The target is a Fic family protein from Haploplasma: MEKDLLEMHKNHLKNLMHEKRITDISFFNECFLPAYTYDAVSLEGKSKIPYEEVKKLIKYGEIARFDKREQKEVLNHVNCYNQILKWTSAKKDLTEDMIKDLHEMLMKDILVGGVYRNVNIQILGAIHQPPDYIKVYDRMKKLFSDQDLDNMNYFDKGIYLHAMIAKIHPFLDGNGRLTRLILNFYLIKSGHIPITIPLDSRTEYFNAIDIFKEQKDIMPLKLFIKNMLNKRYEELIDELEVEC

The starting design is a 76-residue minibinder: MTEEEMREMAKPLAKFLIDLYKDLLGKEGKIYAEIYIKRGRVAIPVYAKDPGGDRLLYELNLTAKRLKSYYEEIMR

Backbone model:
Amino acid sequence: MEKDLLEMHKNHLKNLMHEKRITDISFFNECFLPAYTYDAVSLEGKSKIPYEEVKKLIKYGEIARFDKREQKEVLNHVNCYNQILKWTSAKKDLTEDMIKDLHEMLMKDILVGGVYRNVNIQILGAIHQPPDYIKVYDRMKKLFSDQDLDNMNYFDKGIYLHAMIAKIHPFLDGNGRLTRLILNFYLIKSGHIPITIPLDSRTEYFNAIDIFKEQKDIMPLKLFIKNMLNKRYEELIDELEVEC
Amino acid sequence: MTEEEMREMAKPLAKFLIDLYKDLLGKEGKIYAEIYIKRGRVAIPVYAKDPGGDRLLYELNLTAKRLKSYYEEIMR
Repeated sequence: MEKDLLEMHKNHLKNLMHEKRITDISFFNECFLPAYTYDAVSLEGKSKIPYEEVKKLIKYGEIARFDKREQKEVLNHVNCYNQILKWTSAKKDLTEDMIKDLHEMLMKDILVGGVYRNVNIQILGAIHQPPDYIKVYDRMKKLFSDQDLDNMNYFDKGIYLHAMIAKIHPFLDGNGRLTRLILNFYLIKSGHIPITIPLDSRTEYFNAIDIFKEQKDIMPLKLFIKNMLNKRYEELIDELEVEC
Repeated sequence: MTEEEMREMAKPLAKFLIDLYKDLLGKEGKIYAEIYIKRGRVAIPVYAKDPGGDRLLYELNLTAKRLKSYYEEIMR
């Protein structure tokens, strides 16, 4: 077996969990979900709700003093994350129709979701602009029918789908959050823990995506994702180890 | 475990990380690592040399116990 730092971290965490008799990933989801949701909506500028209030919103539901649209962005993301957990537990693989269903859930009560854009858009400040809307349907269809995709391991598949869907930009809104949900689906399917991308990593993350869009070089994005995952493994392992 | 013992275990691990990042970056680029040992922990930052200043790629941070475990894994 080829040695890799990610696999060493994964195996060490697995052994530590076995020693501690922790068998349920929901331990990680309880701590992870508020951070992930906060980062997802903050990274895209969709909510100004503070992190501590996001935690309360997830636990207790809507809070009258915050904007209703922003609360929908938060709660819809939570529902989408729970949906990807359900799909991984059911041992499903993502189809194009499931991607549309996930987007519909993400946009629920905000705008019409699950339908590819029918207008051209410009991303402010981006060097690479999304393709003409008339190409979106065929590019998404080609992506999900590509036999090379079926030959990828789940880890590489998640990174590739994240990158390609970010490039195609198939929806009017929610593309960034959708690609990160897809990534975490495949990280979990590959036997890894999920990750979040905090605001202070924003520049490195978007630069890596831009390199893929411009040069078709996925390695900066792959490196970024591996580093975020390695850091999270180290944090969880430190947290679980008891020192007297 | 002594600081000297930790440093000797960290050297093969640092080389492993250097080779890993050379492979990931797909270039002969200058990749190097440093070893810092403090209060029973080892930190192994890995850098890429760039003309505008060296760039931190990743820093592995382990307790002595994990250092030994990872060392043994690499040496298998």

The site combines two stretches of the target. One is its N-terminal end, with a loop from M1 to D4 and then a helix presenting L5, M8, H9 and H12. The other is a helical surface near its C-terminus, from M219 to E241, which includes K226, N227 and the acidic E234, D238 and E241.

The binder's first helix puts F16 and L17 against the N-terminal stretch, and Y21 and L24 around target L223 and M219. Its third strand lays Y58 between the two stretches, while its second helix covers target M8 and reaches E241. Every structure and every change in binding here comes from computation, not from experiment. Each variant is built on the best design so far, which I call the working design.

The F16L+R41F pair of replacements reduces predicted affinity for the target. Binder F16 lies against target K3, D4, L5 and M8, whereas the smaller leucine keeps only K3 and M8. On the second strand, binder R41 forms a salt bridge with target D238, and phenylalanine there finds no lasting partner. Binder L20 picks up target D4, and binder E73 gains a hydrogen bond to target N11, but evidently these do not compensate. Either the lost packing or the lost charge pair could be responsible, and neither replacement is kept.

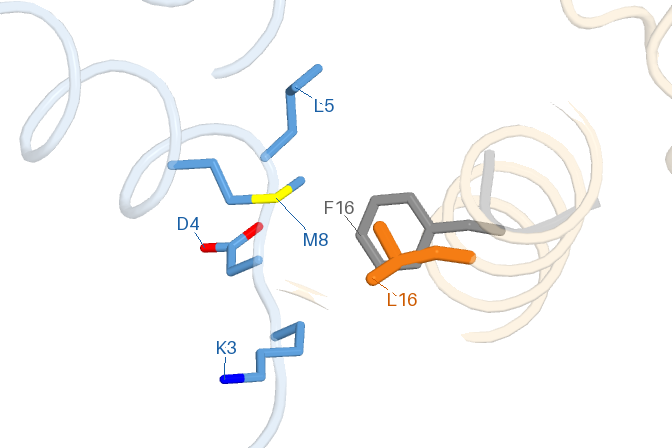
F16L beside target K3, D4, L5 and M8, with the old side chain in gray, the new one in orange and target residues in blue. Dashes in these pictures mark polar contacts in a single prediction; the text counts only contacts that most of the models share.

Benchmarked against the working design, the Y58F variant ranks lower for predicted binding. Binder Y58 rests against target L5, N227, N230, K231 and E234, and hydrogen-bonds to E234 and the backbone of N230. Phenylalanine removes only the hydroxyl, yet the complex can no longer be modelled with confidence. There are no reliable new contacts to inspect, but the likely lesson is that the hydroxyl helps anchor the ring among polar neighbors. Y58 stays.

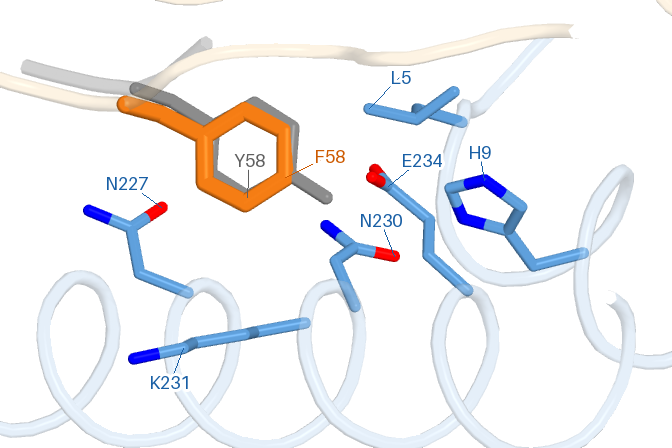
Y58F with target L5, H9, N227, N230, K231 and E234.

The M75K+R76E variant is predicted to be neither appreciably stronger nor weaker than the working design. Both positions are at the binder's C-terminus. Neither methionine nor lysine at 75 engages the target steadily. R76 makes a backbone hydrogen bond to target K3, while E76 only grazes that residue. A glutamate near a lysine looks attractive on paper, but no salt bridge forms, perhaps because chain ends tend to be mobile. The pair is not carried forward.

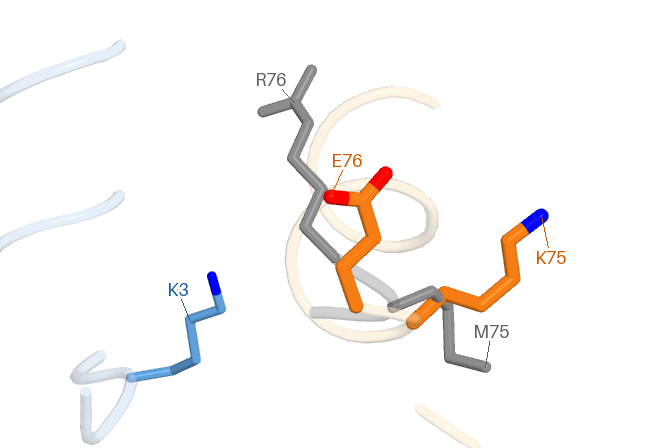
R76E and M75K, shown with target K3.

With F16Y+L60E, the modelled complex weakens sharply. The first replacement adds a hydroxyl to the ring lying on target K3, D4, L5 and M8. The second puts a charge on the third strand, where binder L60 lightly brushes target L5, H9 and E234. No dependable binding pose emerges, so any explanation is tentative. The hydroxyl may fit poorly, the carboxylate may be repelled by E234, or both. The working design is unchanged.

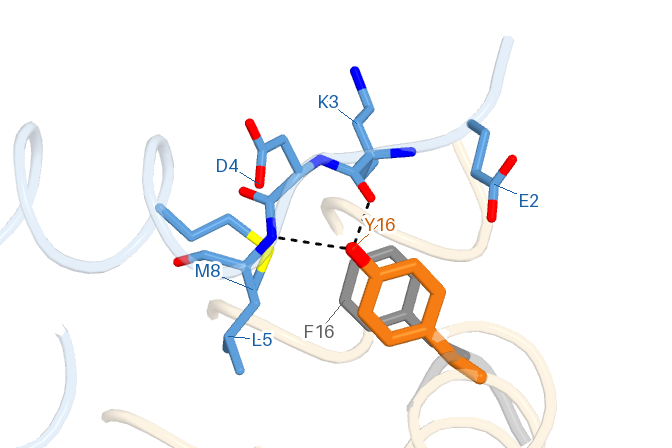
F16Y with target E2, K3, D4, L5 and M8.

The I74V replacement is essentially neutral for predicted affinity. Binder I74, near the end of the second helix, sits against target M8, and valine does the same with one carbon fewer. That extra carbon seems to contribute little. With nothing gained, I74 remains.

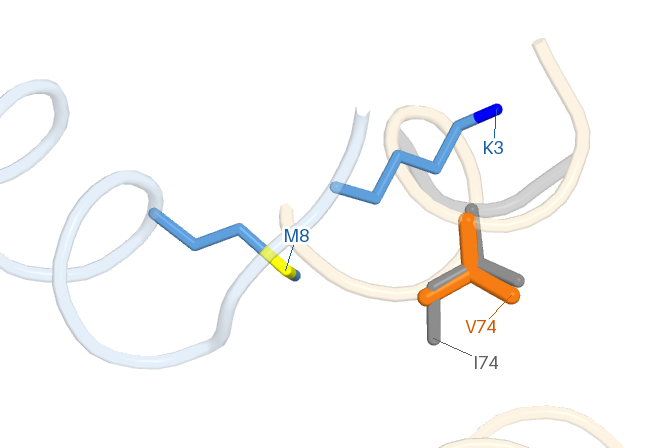
I74V with target K3 and M8.

Against the working design, the I35V variant ranks about equally for computed binding. Position 35 is on the binder's first strand, and neither side chain makes sustained contact with the target. A hydrogen bond appears elsewhere, from binder T63 to target E241, without an evident benefit. This replacement is also left behind.

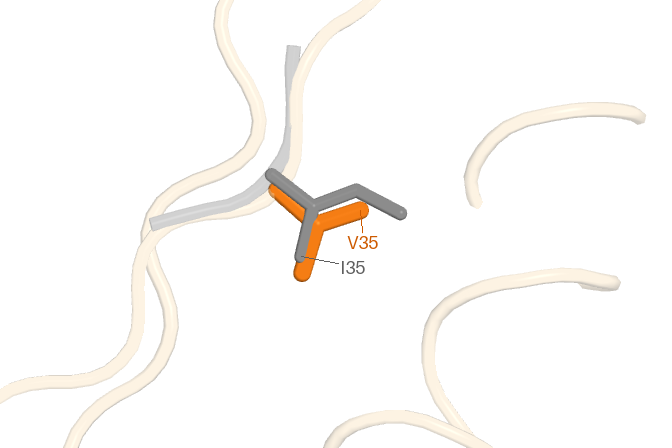
I35V, with no target residue close enough to be drawn.

The Y58K variant is predicted to be by far the weaker binder. Lysine could in principle pair with target E234, but it gives up tyrosine's broad ring and hydroxyl and brings a positive charge toward target K231. As with phenylalanine, the placement of the binder becomes uncertain. Together, these results suggest that the position needs both a flat packing surface and a hydrogen-bonding tip, so Y58 is retained.

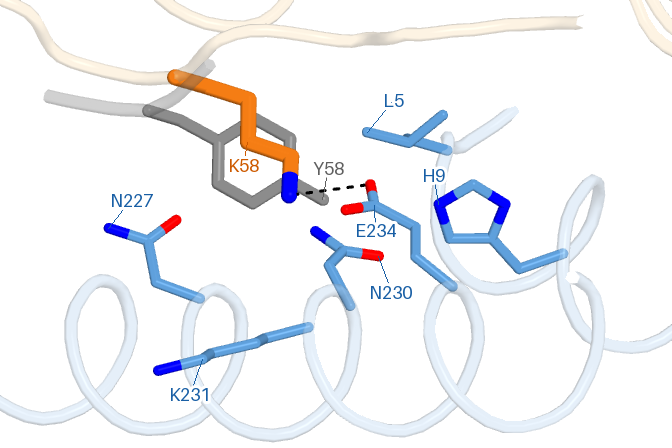
Y58K with target L5, H9, N227, N230, K231 and E234.

Owing to L20E, the modelled complex strengthens greatly. Binder L20, on the first helix, makes only glancing contact with target D4 and L5. Glutamate rests against D4, hydrogen-bonds to the backbone of L5 and forms a salt bridge with target K226, linking the two stretches of the site.

Backbone NH groups at the start of a helix often lack partners, and a carboxylate suits them well, which may be what happens at L5. The new charge is also close to the negative D4, but the favorable interactions apparently outweigh that repulsion. E20 joins the working design.

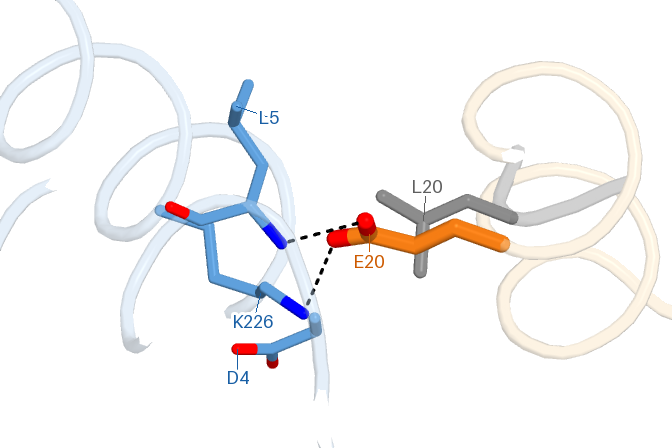
L20E with target D4, L5 and K226.

The E73V replacement enhances predicted affinity. In the working design, binder E73 on the second helix contacts target K3 and M8, with a backbone hydrogen bond to K3. Valine loses the K3 contacts, keeps M8 and adds packing against target E2. A plausible reading is that a compact nonpolar side chain suits the methionine better and removes a negative charge from the vicinity of the acidic E2. V73 is carried forward alongside E20.

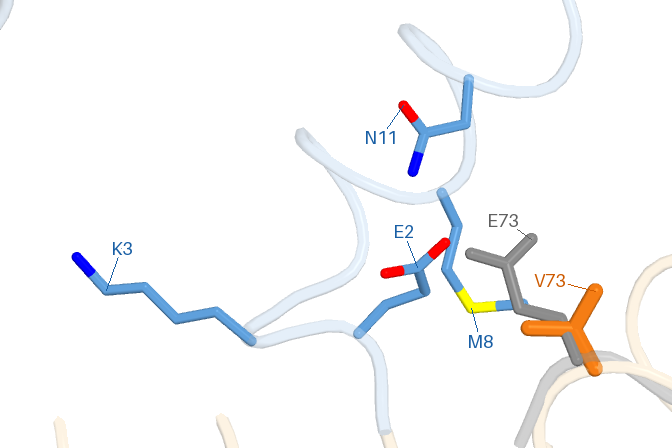
E73V with target E2, K3, M8 and N11.

Compared with this updated working design, the Y70W variant ranks lower for predicted binding. Binder Y70 lies along target M8, H9 and H12 and hydrogen-bonds to H9. Tryptophan keeps that packing, extends it to L5 and hydrogen-bonds to H12 instead. Binder F16 and E20 also gain packing against L5.

More contact does not mean a better fit here, and the contacts alone do not explain the decline. The H9 hydrogen bond may be the more valuable one, or the larger ring may be awkward to accommodate. Y70 stays.

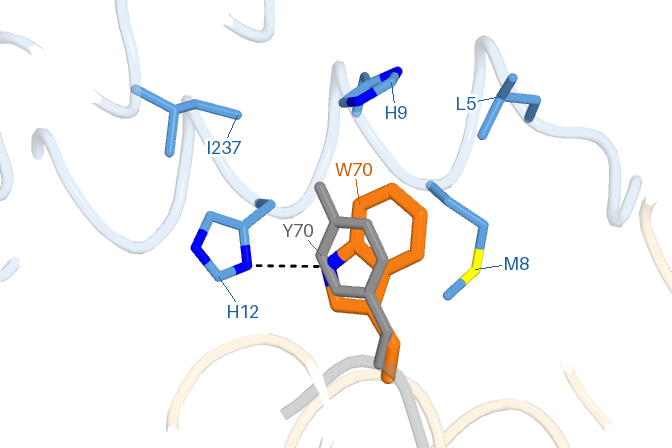
Y70W with target L5, M8, H9, H12 and I237.

The E20L variant, which restores the original residue, is predicted to be much the weaker binder. The salt bridge to target K226 and the hydrogen bond to the L5 backbone disappear, leaving leucine in marginal contact with D4 and L5. Binder L60 also loses its packing against target E234. The advantage of glutamate therefore holds with V73 present, and E20 is kept.

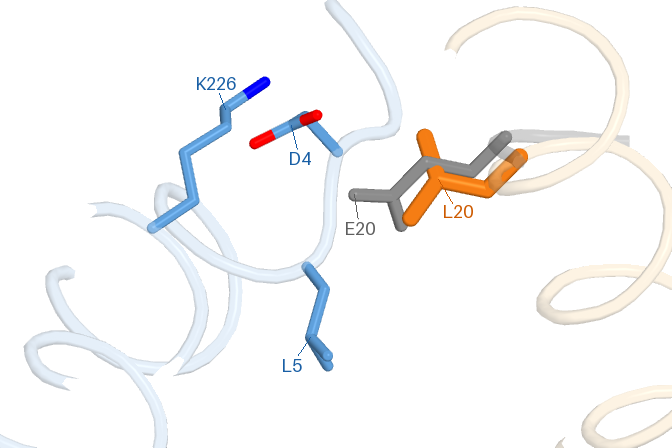
E20L with target D4, L5 and K226.

Owing to E20K, the modelled complex weakens severely. Reversing the charge might seem a way to turn target D4 into a partner, but the binder no longer has a convincing pose. Lysine cannot accept a hydrogen bond from the L5 backbone, and it would face a like charge in target K226. I infer that those two partners matter more at this position than D4 does. E20 remains.

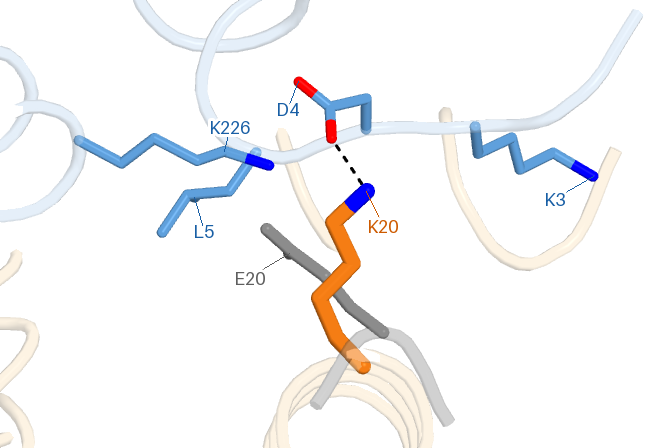
E20K with target K3, D4, L5 and K226.

The F16L replacement, this time alone, reduces predicted affinity. In the current working design, binder F16 lies against target D4 and M8, and leucine touches the same residues, so the identity of the partners does not account for the loss. The aromatic ring may simply cover them more fully. Leucine is thus unfavorable here even without R41F, which leaves the importance of binder R41 unresolved. F16 stays.

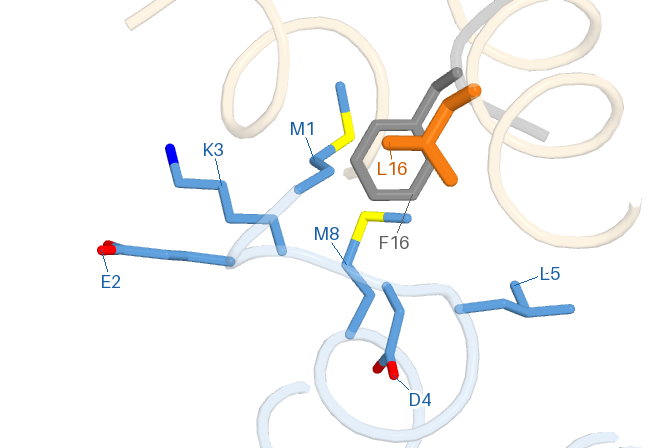
F16L with target M1, E2, K3, D4, L5 and M8.

Benchmarked against the working design, the L24M+R66S variant ranks higher for predicted binding. On the first helix, binder L24 touches target M219 and K226, and the longer, more flexible methionine also reaches L223. On the second helix, binder R66 lies against target H12 and I237 and forms salt bridges with D238 and E241. Serine trades these for hydrogen bonds to H12 and E241, while binder T63 gains a hydrogen bond to E241.

The improvement could come from fuller hydrophobic packing at 24, from the short polar contacts around 66, or from both. Neither replacement is tested alone, so serine is not established as better than arginine. Both enter the working design.

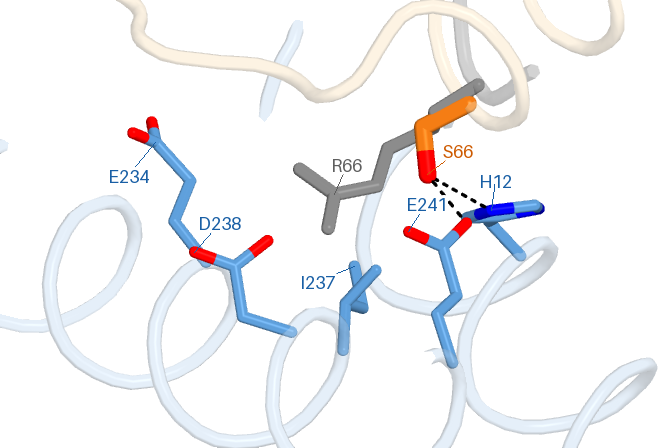
R66S with target H12, E234, I237, D238 and E241.

The F16Y+S66A variant is predicted to be weaker than that working design. Binder F16 contacts target D4 and M8, whereas tyrosine contacts K3 and M8 and hydrogen-bonds to the K3 backbone. Alanine at 66 touches target H12 but lacks the hydroxyl for serine's hydrogen bonds to H12 and E241. Elsewhere, binder Y58 exchanges packing on target L5 for K231, and binder K65 meets target E241. The lost hydrogen bonds are a reasonable suspect, but so is the altered fit at 16, and the two cannot be separated. Neither replacement is kept.

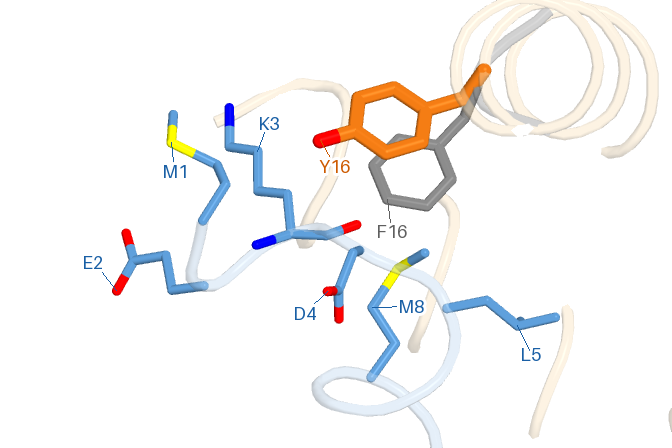
F16Y with target M1, E2, K3, D4, L5 and M8.

The best design overall carries L20E+L24M+R66S+E73V. It is predicted to bind far better than the starting design, and its interface is modelled with confidence.

Its sequence is: MTEEEMREMAKPLAKFLIDEYKDMLGKEGKIYAEIYIKRGRVAIPVYAKDPGGDRLLYELNLTAKSLKSYYEVIMR

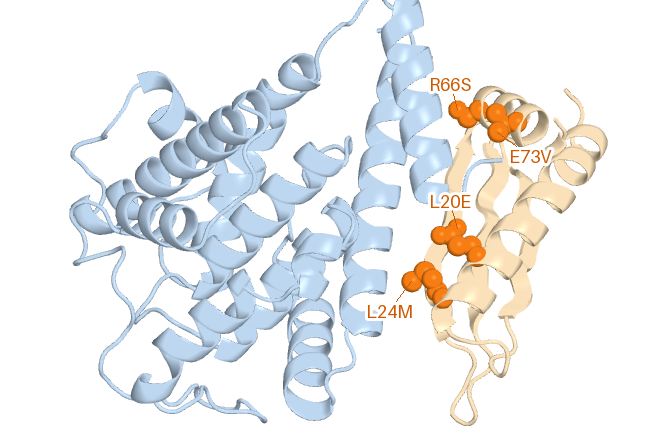
The whole final complex, with the target in pale blue, the binder in pale orange and the side chains that differ from the start as orange spheres.

For this target, the predictions favor a binder that ties the N-terminal stretch to the C-terminal helical surface. The clearest preferences are glutamate at binder position 20, reaching the target's L5 backbone and K226, and tyrosine at 58, packing between the stretches and hydrogen-bonding around target N230 and E234. Around target M8, they favor phenylalanine at 16, tyrosine at 70 and a small nonpolar residue at 73, with isoleucine or valine serving about equally at 74. Methionine at 24, facing target M219 and L223, and serine at 66, facing target H12 and E241, are supported as a pair.

The replacements to avoid, on these predictions, are leucine or lysine at 20, phenylalanine or lysine at 58, leucine at 16 and tryptophan at 70. Tyrosine at 16, phenylalanine at 41, glutamate at 60 and alanine at 66 are suspect, though each appears only in combination. The replacements tried at 35, 75 and 76 offer no predicted gain.